# Substitutions in a minibinder designed against LptB

The target was the lipopolysaccharide export system ATP-binding protein LptB: MTTPLLVVEHLTMRFGGLVAVDDLSFTAMDWKITAIIGPNGAGKTTVFNCLTGFYRPTVGRLTFHGRHGPVLLEREEGFRIPRHGIARTFQNIRLFANMTALENLVVAQHNELMRASGYTVLGLIGWKGYREAERRAVDLARYWLDRMGLLPRADWQAGALPYGEQRKLEIARAMCTRPRLLCLDEPAAGLNPRETAELADLLVEIRDRENIGILLIEHDMSMVMRISDHIVVLDHGRKISEGTPESVRNDPVVIKAYLGESAEEELPEEVAEDLARTGGGS

The starting design was a 90-residue minibinder: MEEEEEREEREEVERRIQELIRKVEDIMESGANEEDYEKAAELVEELIKLMREFRRNGGVNPEVKIQFYKLLVKFFEYEDYYYAYKNRRR

The predicted pose of the binder on its target:
Amino acid sequence: MTTPLLVVEHLTMRFGGLVAVDDLSFTAMDWKITAIIGPNGAGKTTVFNCLTGFYRPTVGRLTFHGRHGPVLLEREEGFRIPRHGIARTFQNIRLFANMTALENLVVAQHNELMRASGYTVLGLIGWKGYREAERRAVDLARYWLDRMGLLPRADWQAGALPYGEQRKLEIARAMCTRPRLLCLDEPAAGLNPRETAELADLLVEIRDRENIGILLIEHDMSMVMRISDHIVVLDHGRKISEGTPESVRNDPVVIKAYLGESAEEELPEEVAEDLARTGGGS
Amino acid sequence: MEEEEEREEREEVERRIQELIRKVEDIMESGANEEDYEKAAELVEELIKLMREFRRNGGVNPEVKIQFYKLLVKFFEYEDYYYAYKNRRR
């Protein structure tokens, strides 16, 4: 049984005369991977910024079924949104490169540690509570390092890890906040095919084992087509296609949108393969 | 004698921690360009290392610890703003 985790209804975001997102509706489910794809400039990042409170939508309703019941994200102050269980990564890796992998994950749990520190008003009770909170923070960090295959390198400086491992660490950092919705901004960017495959396997494992929804944006279809349960395709701020990977891959509207981009970028792998088949005789 | 030296060392590290907190706050209030963000992040890394080292040496008083975690909350909000802004044109 899947339940709507996030319901986006008629989301519109204007910047003066520019309509960056235009009447977008979709849902994201717990236990599922939902991908938002499209050419650069299609509005993907604007959608994430609306969901995470950086932008207040011009119109639209954004209902999130968080830890404490339904919340209207368009009415929340941005700093409150993570408390409801939404974690977001960005395209750029944001790790403390000169701190260890373990330290990065412990520091990400700062809200729980601050709460434990604030309970030391009397001094006598709070010391034990804070030490227990630190142990739990280290235990959770070690758990996620293990899930990423990084536990043996827990004491390495994060910046010394290969780039693909830094991406895994950033996702682990997000998971240390115990999210209900994990929002990933082009997590495969800059990865080679092997690293992309490893990331894909990791996200599938997280979807299958951690009662959460995953919402990701990607420009490149290759990983998205492998792991997504549902795909929303944006172009010029509007939804132009939606469905399963198979349905979206074959949608002529989607192919046309990516061909319009091709003058400045290589075609997505899935589109390039489709075009090549007309000449290859398979 | 030994107790007095330890107290003076603790107070000196606590002053350094509070100085770094103020510096980070000043940067975050002044702007969020790449140079500002990178400098703030560098100082936050130094803060975290001092807090770890000081814990080995008996820990900081609770008030300074609370100030430190309050700064981390502010810094992570600032970091979110920086990256959201940086990526807004995609």
């Amino acid at each position: 049984m899947t339940t709507p985790l996030l319901v986006v209804e008629h989301l519109t975001m204007r910047f003066g005369g520019l309509v960056a997102v235009d009447d977008l509706s979709f849902t994201a489910m717990d236990w599922k991977i939902t991908a938002i794809i499209g050419p650069n400039g299609a509005g993907k990042t604007t959608v994430f910024n609306c969901l995470t409170g950086f932008y207040r939508p011009t119109v639209g309703r954004l209902t999130f079924h968080g830890r404490h019941g339904p919340v209207l994200l368009e009415r929340e102050e941005g700093f409150r949104i993570p408390r409801h269980g939404i974690a977001r990564t960005f395209q750029n890796i944001r790790l403390f490169a000169n701190m260890t992998a373990l330290e990065n994950l412990v520091v990400a749990q700062h809200n729980e540690l601050m709460r434990a520190s604030g309970y030391t008003v009397l001094g006598l009770i709070g010391w034990k509570g804070y030490r227990e909170a630190e142990r739990r923070a280290v235990d959770l960090a070690r758990y996620w390092l293990d899930r990423m295959g990084l536990l043996p390198r827990a004491d390495w400086q994060a910046g010394a890890l290969p780039y693909g491992e830094q991406r895994k660490l950033e996702i682990a950092r997000a998971m240390c906040t115990r999210p209900r919705l994990l929002c990933l901004d082009e997590p495969a960017a800059g990865l080679n095919p092997r690293e992309t495959a490893e990331l894909a396997d990791l996200l599938v494992e997280i979807r299958d084992r951690e009662n959460i929804g995953i919402l990701l944006i990607e420009h490149d279809m290759s990983m998205v087509m492998r792991i997504s349960d549902h795909i929303v395709v944006l172009d010029h701020g509007r939804k132009i296609s939606e469905g399963t990977p198979e349905s979206v891959r074959n949608d002529p509207v989607v192919i046309k949108a990516y061909l319009g981009e091709s003058a400045e970028e290589e075609l997505p792998e899935e589109v390039a393969e489709d075009l090549a088949r007309t000449g290859g005789g398979s | 004698m030994e107790e007095e030296e330890e107290r003076e060392e603790r107070e000196e590290v606590e002053r350094r921690i509070q100085e770094l907190i103020r510096k980070v706050e000043d940067i975050m209030e002044s702007g969020a360009n790449e140079e500002d963000y990178e400098k703030a992040a560098e100082l936050v890394e130094e803060l975290i290392k001092l807090m770890r080292e000081f814990r080995r040496n008996g820990g900081v008083n609770p008030e300074v610890k609370i100030q430190f975690y309050k700064l981390l909350v502010k810094f992570f909000e600032y970091e979110d703003y920086y990256y959201a802004y940086k990526n807004r044109r995609r």

The binder's second and third helices faced a site built largely from target helices and loops. It offered nonpolar side chains such as F54, F96, M99 and V107 alongside the charged R94, E103 and R173. All structures and outcomes were computed, and none was confirmed by experiment. Each variant was compared with its parent, the best design up to that point.

## E45V and F76A

Binder E45 in helix 2 lay against target F96 and M99 and hydrogen-bonded to N98 and the A97 backbone. Binder F76 in helix 3 contacted target F96, V107 and H110. On this prediction, E45V with F76A would make binding far weaker. The variant could not be placed reliably, perhaps because it gave up both hydrogen bonding and a large aromatic surface.

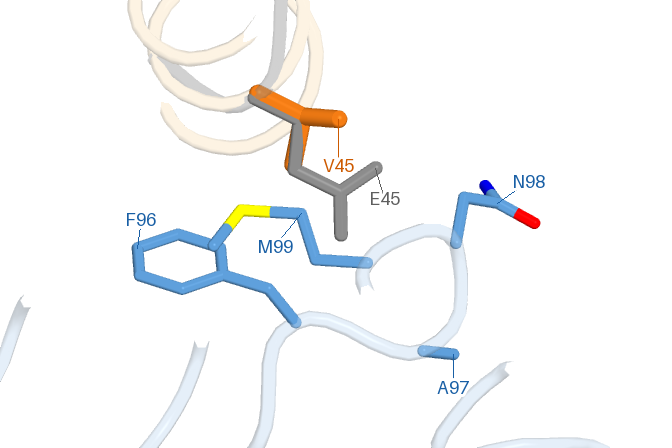
E45V laid onto the parent's pose near target F96, A97, N98 and M99, with the old side chain gray, the new one orange and target residues blue. Dashes in these pictures mark polar contacts in a single prediction; the discussion ignores those that don't recur across predictions.

## K70L and D80V

In helix 3, binder K70 grazed target M114, while binder D80 formed a salt bridge with target R94. Modelled binding for K70L with D80V showed a large loss relative to the parent, and no dependable pose emerged. Valine cannot pair with arginine and suits helices poorly, either of which may have contributed.

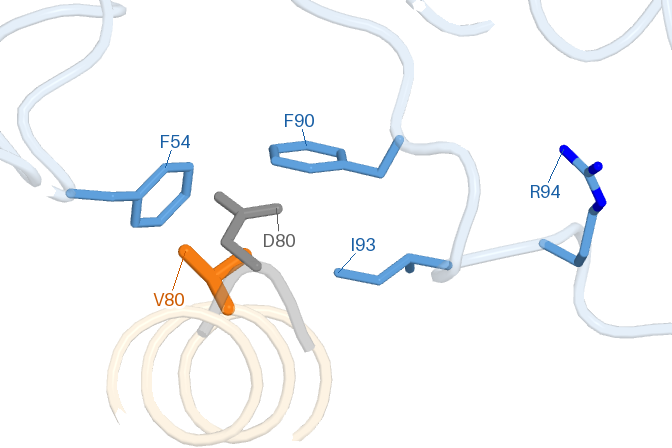
D80V beside target F54, F90, I93 and R94.

## I48Y and F75S

Binder I48 and F75 both rested on target F96, with I48 also reaching M99 and V107. The predicted effect of I48Y and F75S on binding was a large reduction. The binder's placement became uncertain. Tyrosine may have crowded this nonpolar patch, while serine would have covered little of it.

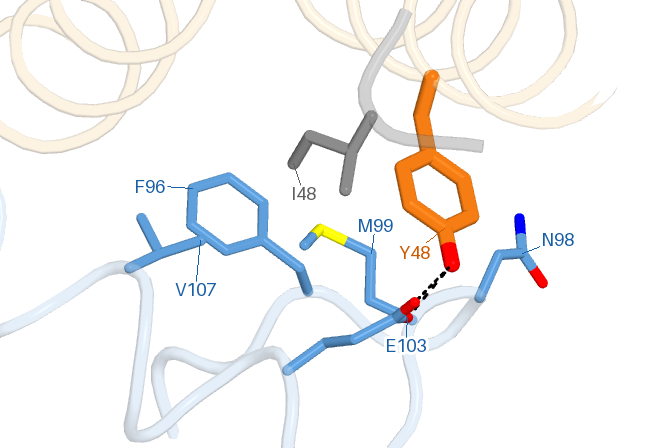
I48Y among target F96, N98, M99, E103 and V107.

## A84I and R90Q

Binder A84, late in helix 3, touched target F54, and the binder's terminal R90 brushed target G41. Introduced together, A84I and R90Q were roughly neutral for predicted binding. Isoleucine reached target N49, F54 and Y55, while glutamine found no lasting partner. The pose shifted, costing binder E45 its hydrogen bond to target A97 and binder V73 its contact with target M114. Such losses may have offset the added packing.

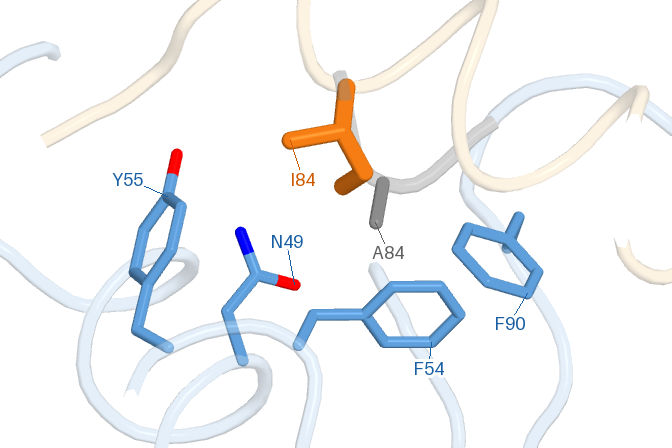
A84I beside target N49, F54, Y55 and F90.

## K70A and K86F

These helix 3 lysines made only glancing contacts, binder K70 with target M114 and binder K86 with target N92. Predicted affinity for the K70A and K86F variant fell sharply, and no reliable pose was found. The lysines' marginal contacts did not explain so large a change.

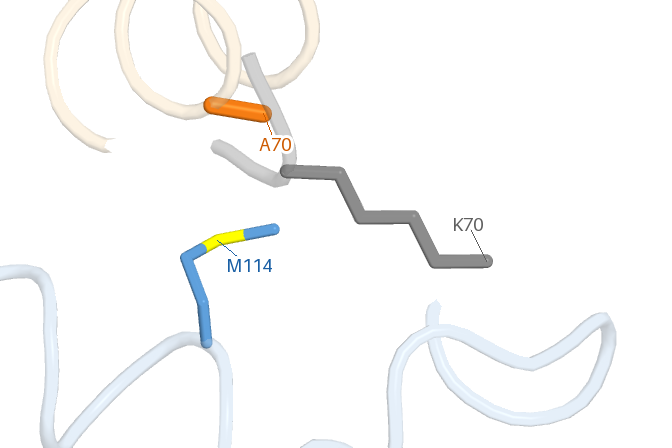
K70A near target M114.

## D80L and K86T

Binder D80 paired with target R94, and binder K86 skimmed target N92. On this prediction, D80L with K86T would make binding weaker. The complex was again poorly defined. Leucine suits a helix better than valine but is equally uncharged, so the missing salt bridge was a plausible shared cause.

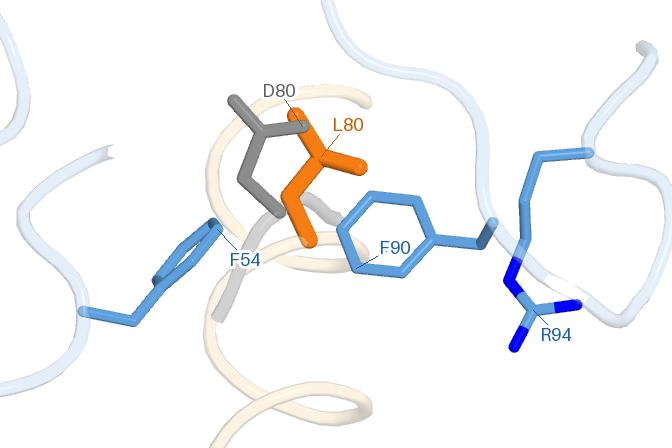
D80L near target F54, F90 and R94.

## E79I and D80E

Binder E79 formed salt bridges with target R94 and R173, and the adjacent D80 also engaged R94. For E79I with D80E, computed binding showed a large loss against the parent, without a trustworthy pose. Keeping an acid at position 80 was therefore not enough. Either the charge at 79 or aspartate's shorter reach may have mattered.

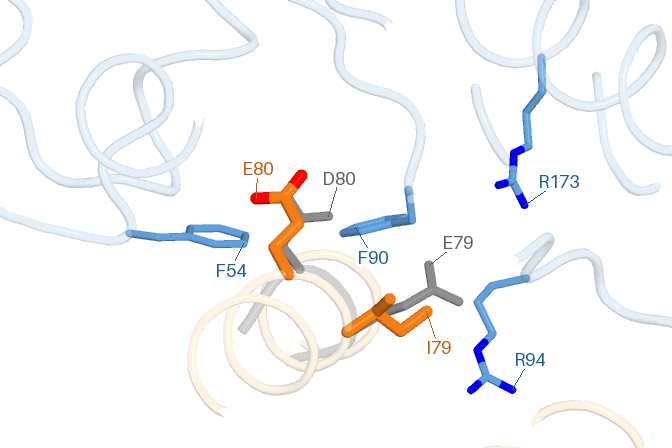
E79I and D80E near target F54, F90, R94 and R173.

## E45D and A84I

Binder E45 bonded to the target loop at A97 and N98, and binder A84 met only target F54. The predicted effect of E45D and A84I on binding was a large improvement, and this variant became the parent.

Aspartate only grazed target N98, whereas isoleucine contacted target N49, F54, Y55 and F90. In the shifted pose, binder R52 hydrogen-bonded to the target N98 backbone and binder R55 paired with target E103. Because A84I had been neutral alongside R90Q, the shorter acid may have let the binder settle where isoleucine could fill the aromatic patch, although neither substitution was tested alone.

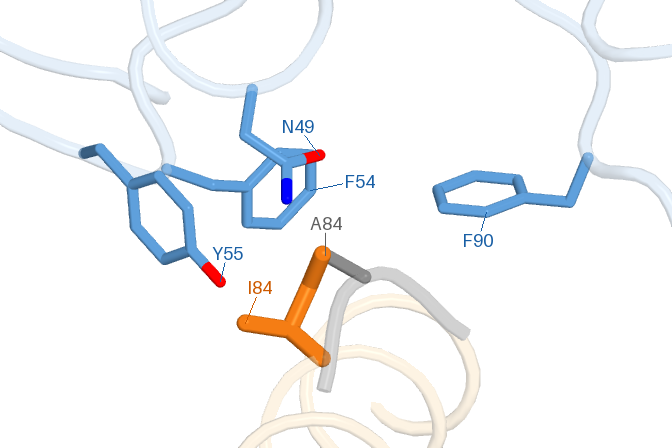
A84I among target N49, F54, Y55 and F90.

## L72F and V73T

In the new parent, binder L72 in mid-helix 3 lay on target F96, M99 and V107, and binder V73 lightly touched target V107, H110 and N111. L72F with V73T was a major setback for predicted binding. Phenylalanine kept leucine's partners and threonine hydrogen-bonded to target H110, but binder I66 left target M114, Y119 and Y130. The bulkier ring may have displaced the start of the helix.

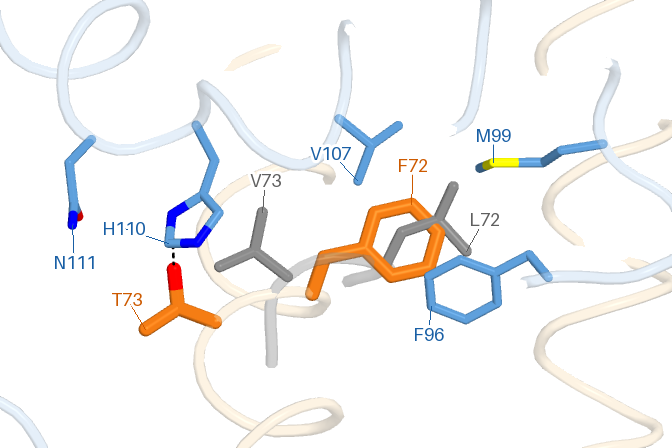
L72F and V73T beside target F96, M99, V107, H110 and N111.

## R55W and Y83D

Binder R55 in helix 2 paired with target E103, while binder Y83 in helix 3 lay against target N92 and R94. Predicted affinity with R55W and Y83D dropped steeply. Tryptophan made no persistent contact. Aspartate formed a salt bridge with target R94, but binder E79 lost its own, and the binder F76 backbone lost its hydrogen bond to that arginine. The new ion pair thus seemed merely to replace another, leaving the loss at target E103 uncompensated.

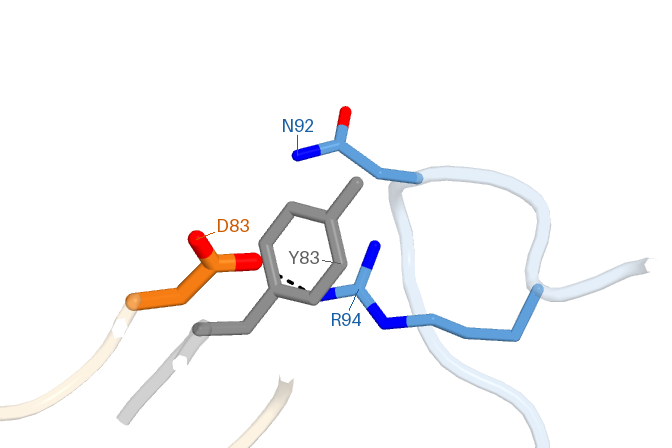
Y83D beside target N92 and R94.

## P62E and E77I

Binder P62, at the start of helix 3, rested on target W127, and binder E77 just reached target N111. On this prediction, P62E with E77I would make binding much weaker. No convincing pose remained. A flexible, charged glutamate may have been a poor replacement for proline against an indole ring, though E77I could also have contributed.

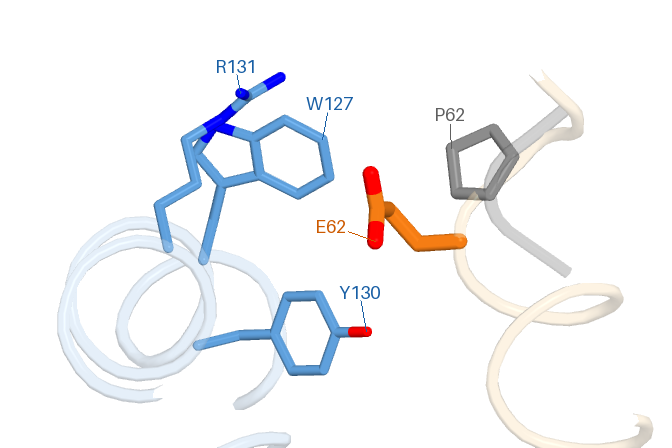
P62E near target W127, Y130 and R131.

## R52W and K70I

Binder R52 hydrogen-bonded to the target N98 backbone, and binder K70 lay at the fringe of target H110 and M114. Modelled binding for R52W with K70I showed a large loss relative to the parent. Tryptophan settled on target T100 and isoleucine on M114, while binder I66 lost target M114 and Y119. The new packing apparently could not compensate for the missing hydrogen bond and these contacts.

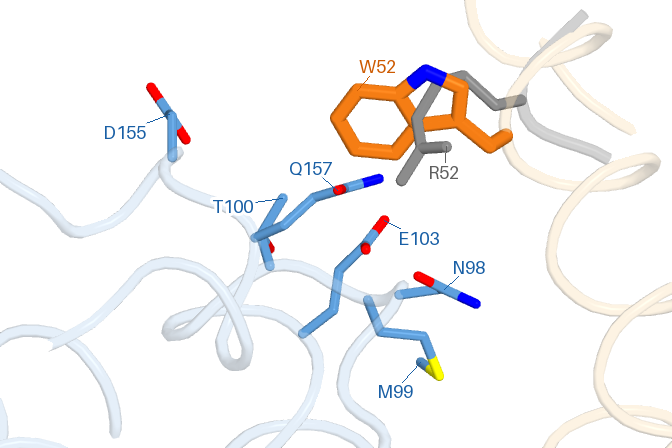
R52W near target N98, M99, T100 and E103.

## V13T and F76W

Binder V13 in helix 1 had no regular target contact. Binder F76 lay against target R94 and R173 and hydrogen-bonded to R94 through its backbone. The predicted effect of V13T and F76W on binding was an improvement, and both were carried forward.

Threonine stayed clear of the target. Tryptophan contacted target F96, V107, A108 and R173 and hydrogen-bonded to the R94 backbone, although binder E79 lost its salt bridge to R94. The indole, which combines a broad nonpolar face with a hydrogen-bond donor, was the likelier source of the gain, but an indirect effect of V13T was not excluded.

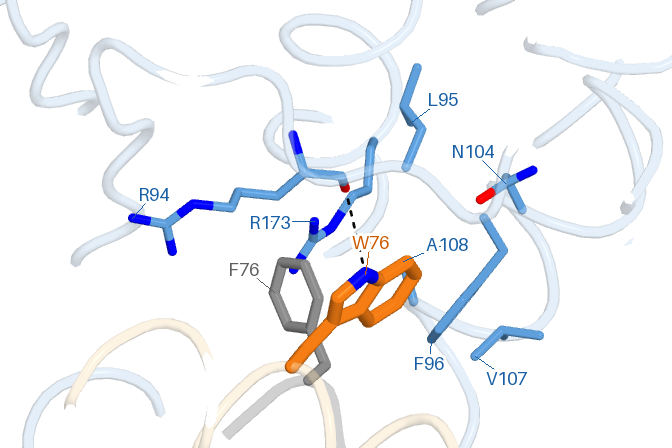
F76W among target R94, F96, V107, A108 and R173.

## R52L and I66Y

Binder R52 bonded to the target N98 backbone, and binder I66 nestled among target M114, Y119, W127 and Y130. Introduced together, R52L and I66Y were a setback for predicted binding. Leucine only brushed target N98 and E103, and tyrosine kept M114 and Y119 but lost W127 and Y130. As with R52W, the arginine's hydrogen bond disappeared, though a poorly fitting tyrosine could equally have been responsible.

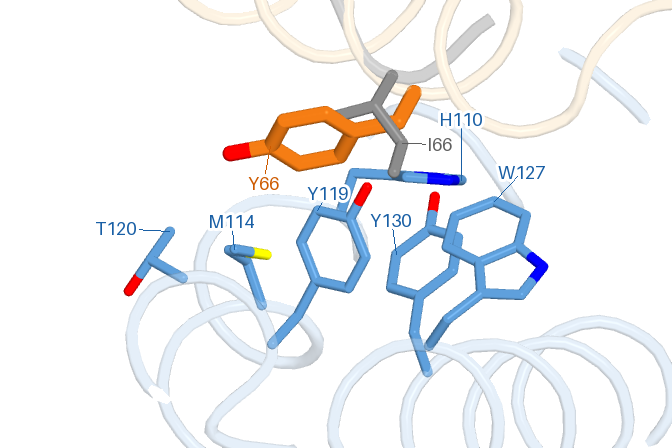
I66Y near target M114, Y119, W127 and Y130.

## V73N and Y83D

Binder V73 skirted target V107, H110 and N111, and binder Y83 lay on target N92 and R94. Predicted affinity with V73N and Y83D stayed about the same, so the parent was retained. Asparagine hydrogen-bonded to the target V107 backbone, and aspartate engaged target N92 and R94, but binder W76 lost its hydrogen bond. These changes may have balanced. The tolerance of Y83D here suggested that R55W drove the earlier loss, although the parents differed.

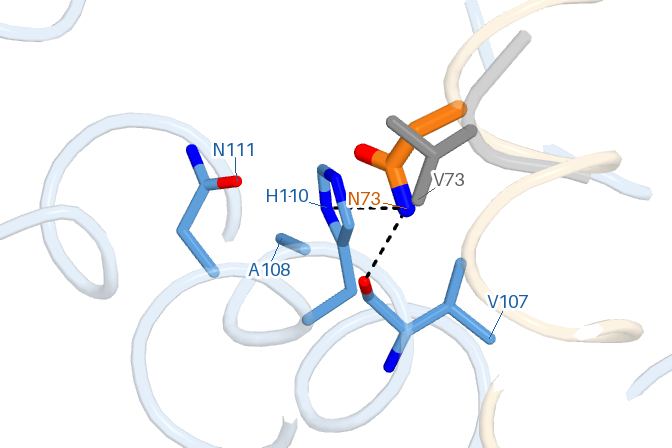
V73N beside target V107, A108, H110 and N111.

## The resulting design

The best design combined V13T, E45D, F76W and A84I, and its confidently modelled interface was predicted to bind far better than the start: MEEEEEREEREETERRIQELIRKVEDIMESGANEEDYEKAAELVDELIKLMREFRRNGGVNPEVKIQFYKLLVKFWEYEDYYYIYKNRRR

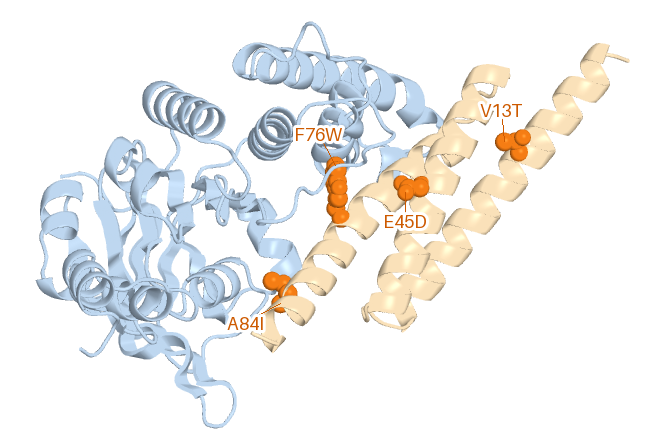
The final complex, with the target pale blue, the binder pale orange and side chains that differ from the start as orange spheres.

## What the predictions favored

Since substitutions came in pairs, preferences at single positions remained inferences. The predictions favored a nonpolar core of binder I48, L72 and F75 around target F96, with tryptophan at 76 adding packing and a hydrogen bond. On one flank, binder P62 and I66 covered the region of target W127. On the other, isoleucine at 84, accompanied by aspartate at 45, fitted target F54, Y55 and F90.

The favored polar contacts were binder R52 with the target N98 backbone, binder R55 with target E103, and binder D80 with target R94, with glutamate retained at 79. Binder positions 73 and 83 jointly tolerated small polar residues. The predictions argued against aromatic residues at 48, 66 and 72, small ones at 75 and 76, and hydrophobic replacements for the charged anchors. Even peripheral residues such as K70 and K86 could not be assumed free to change.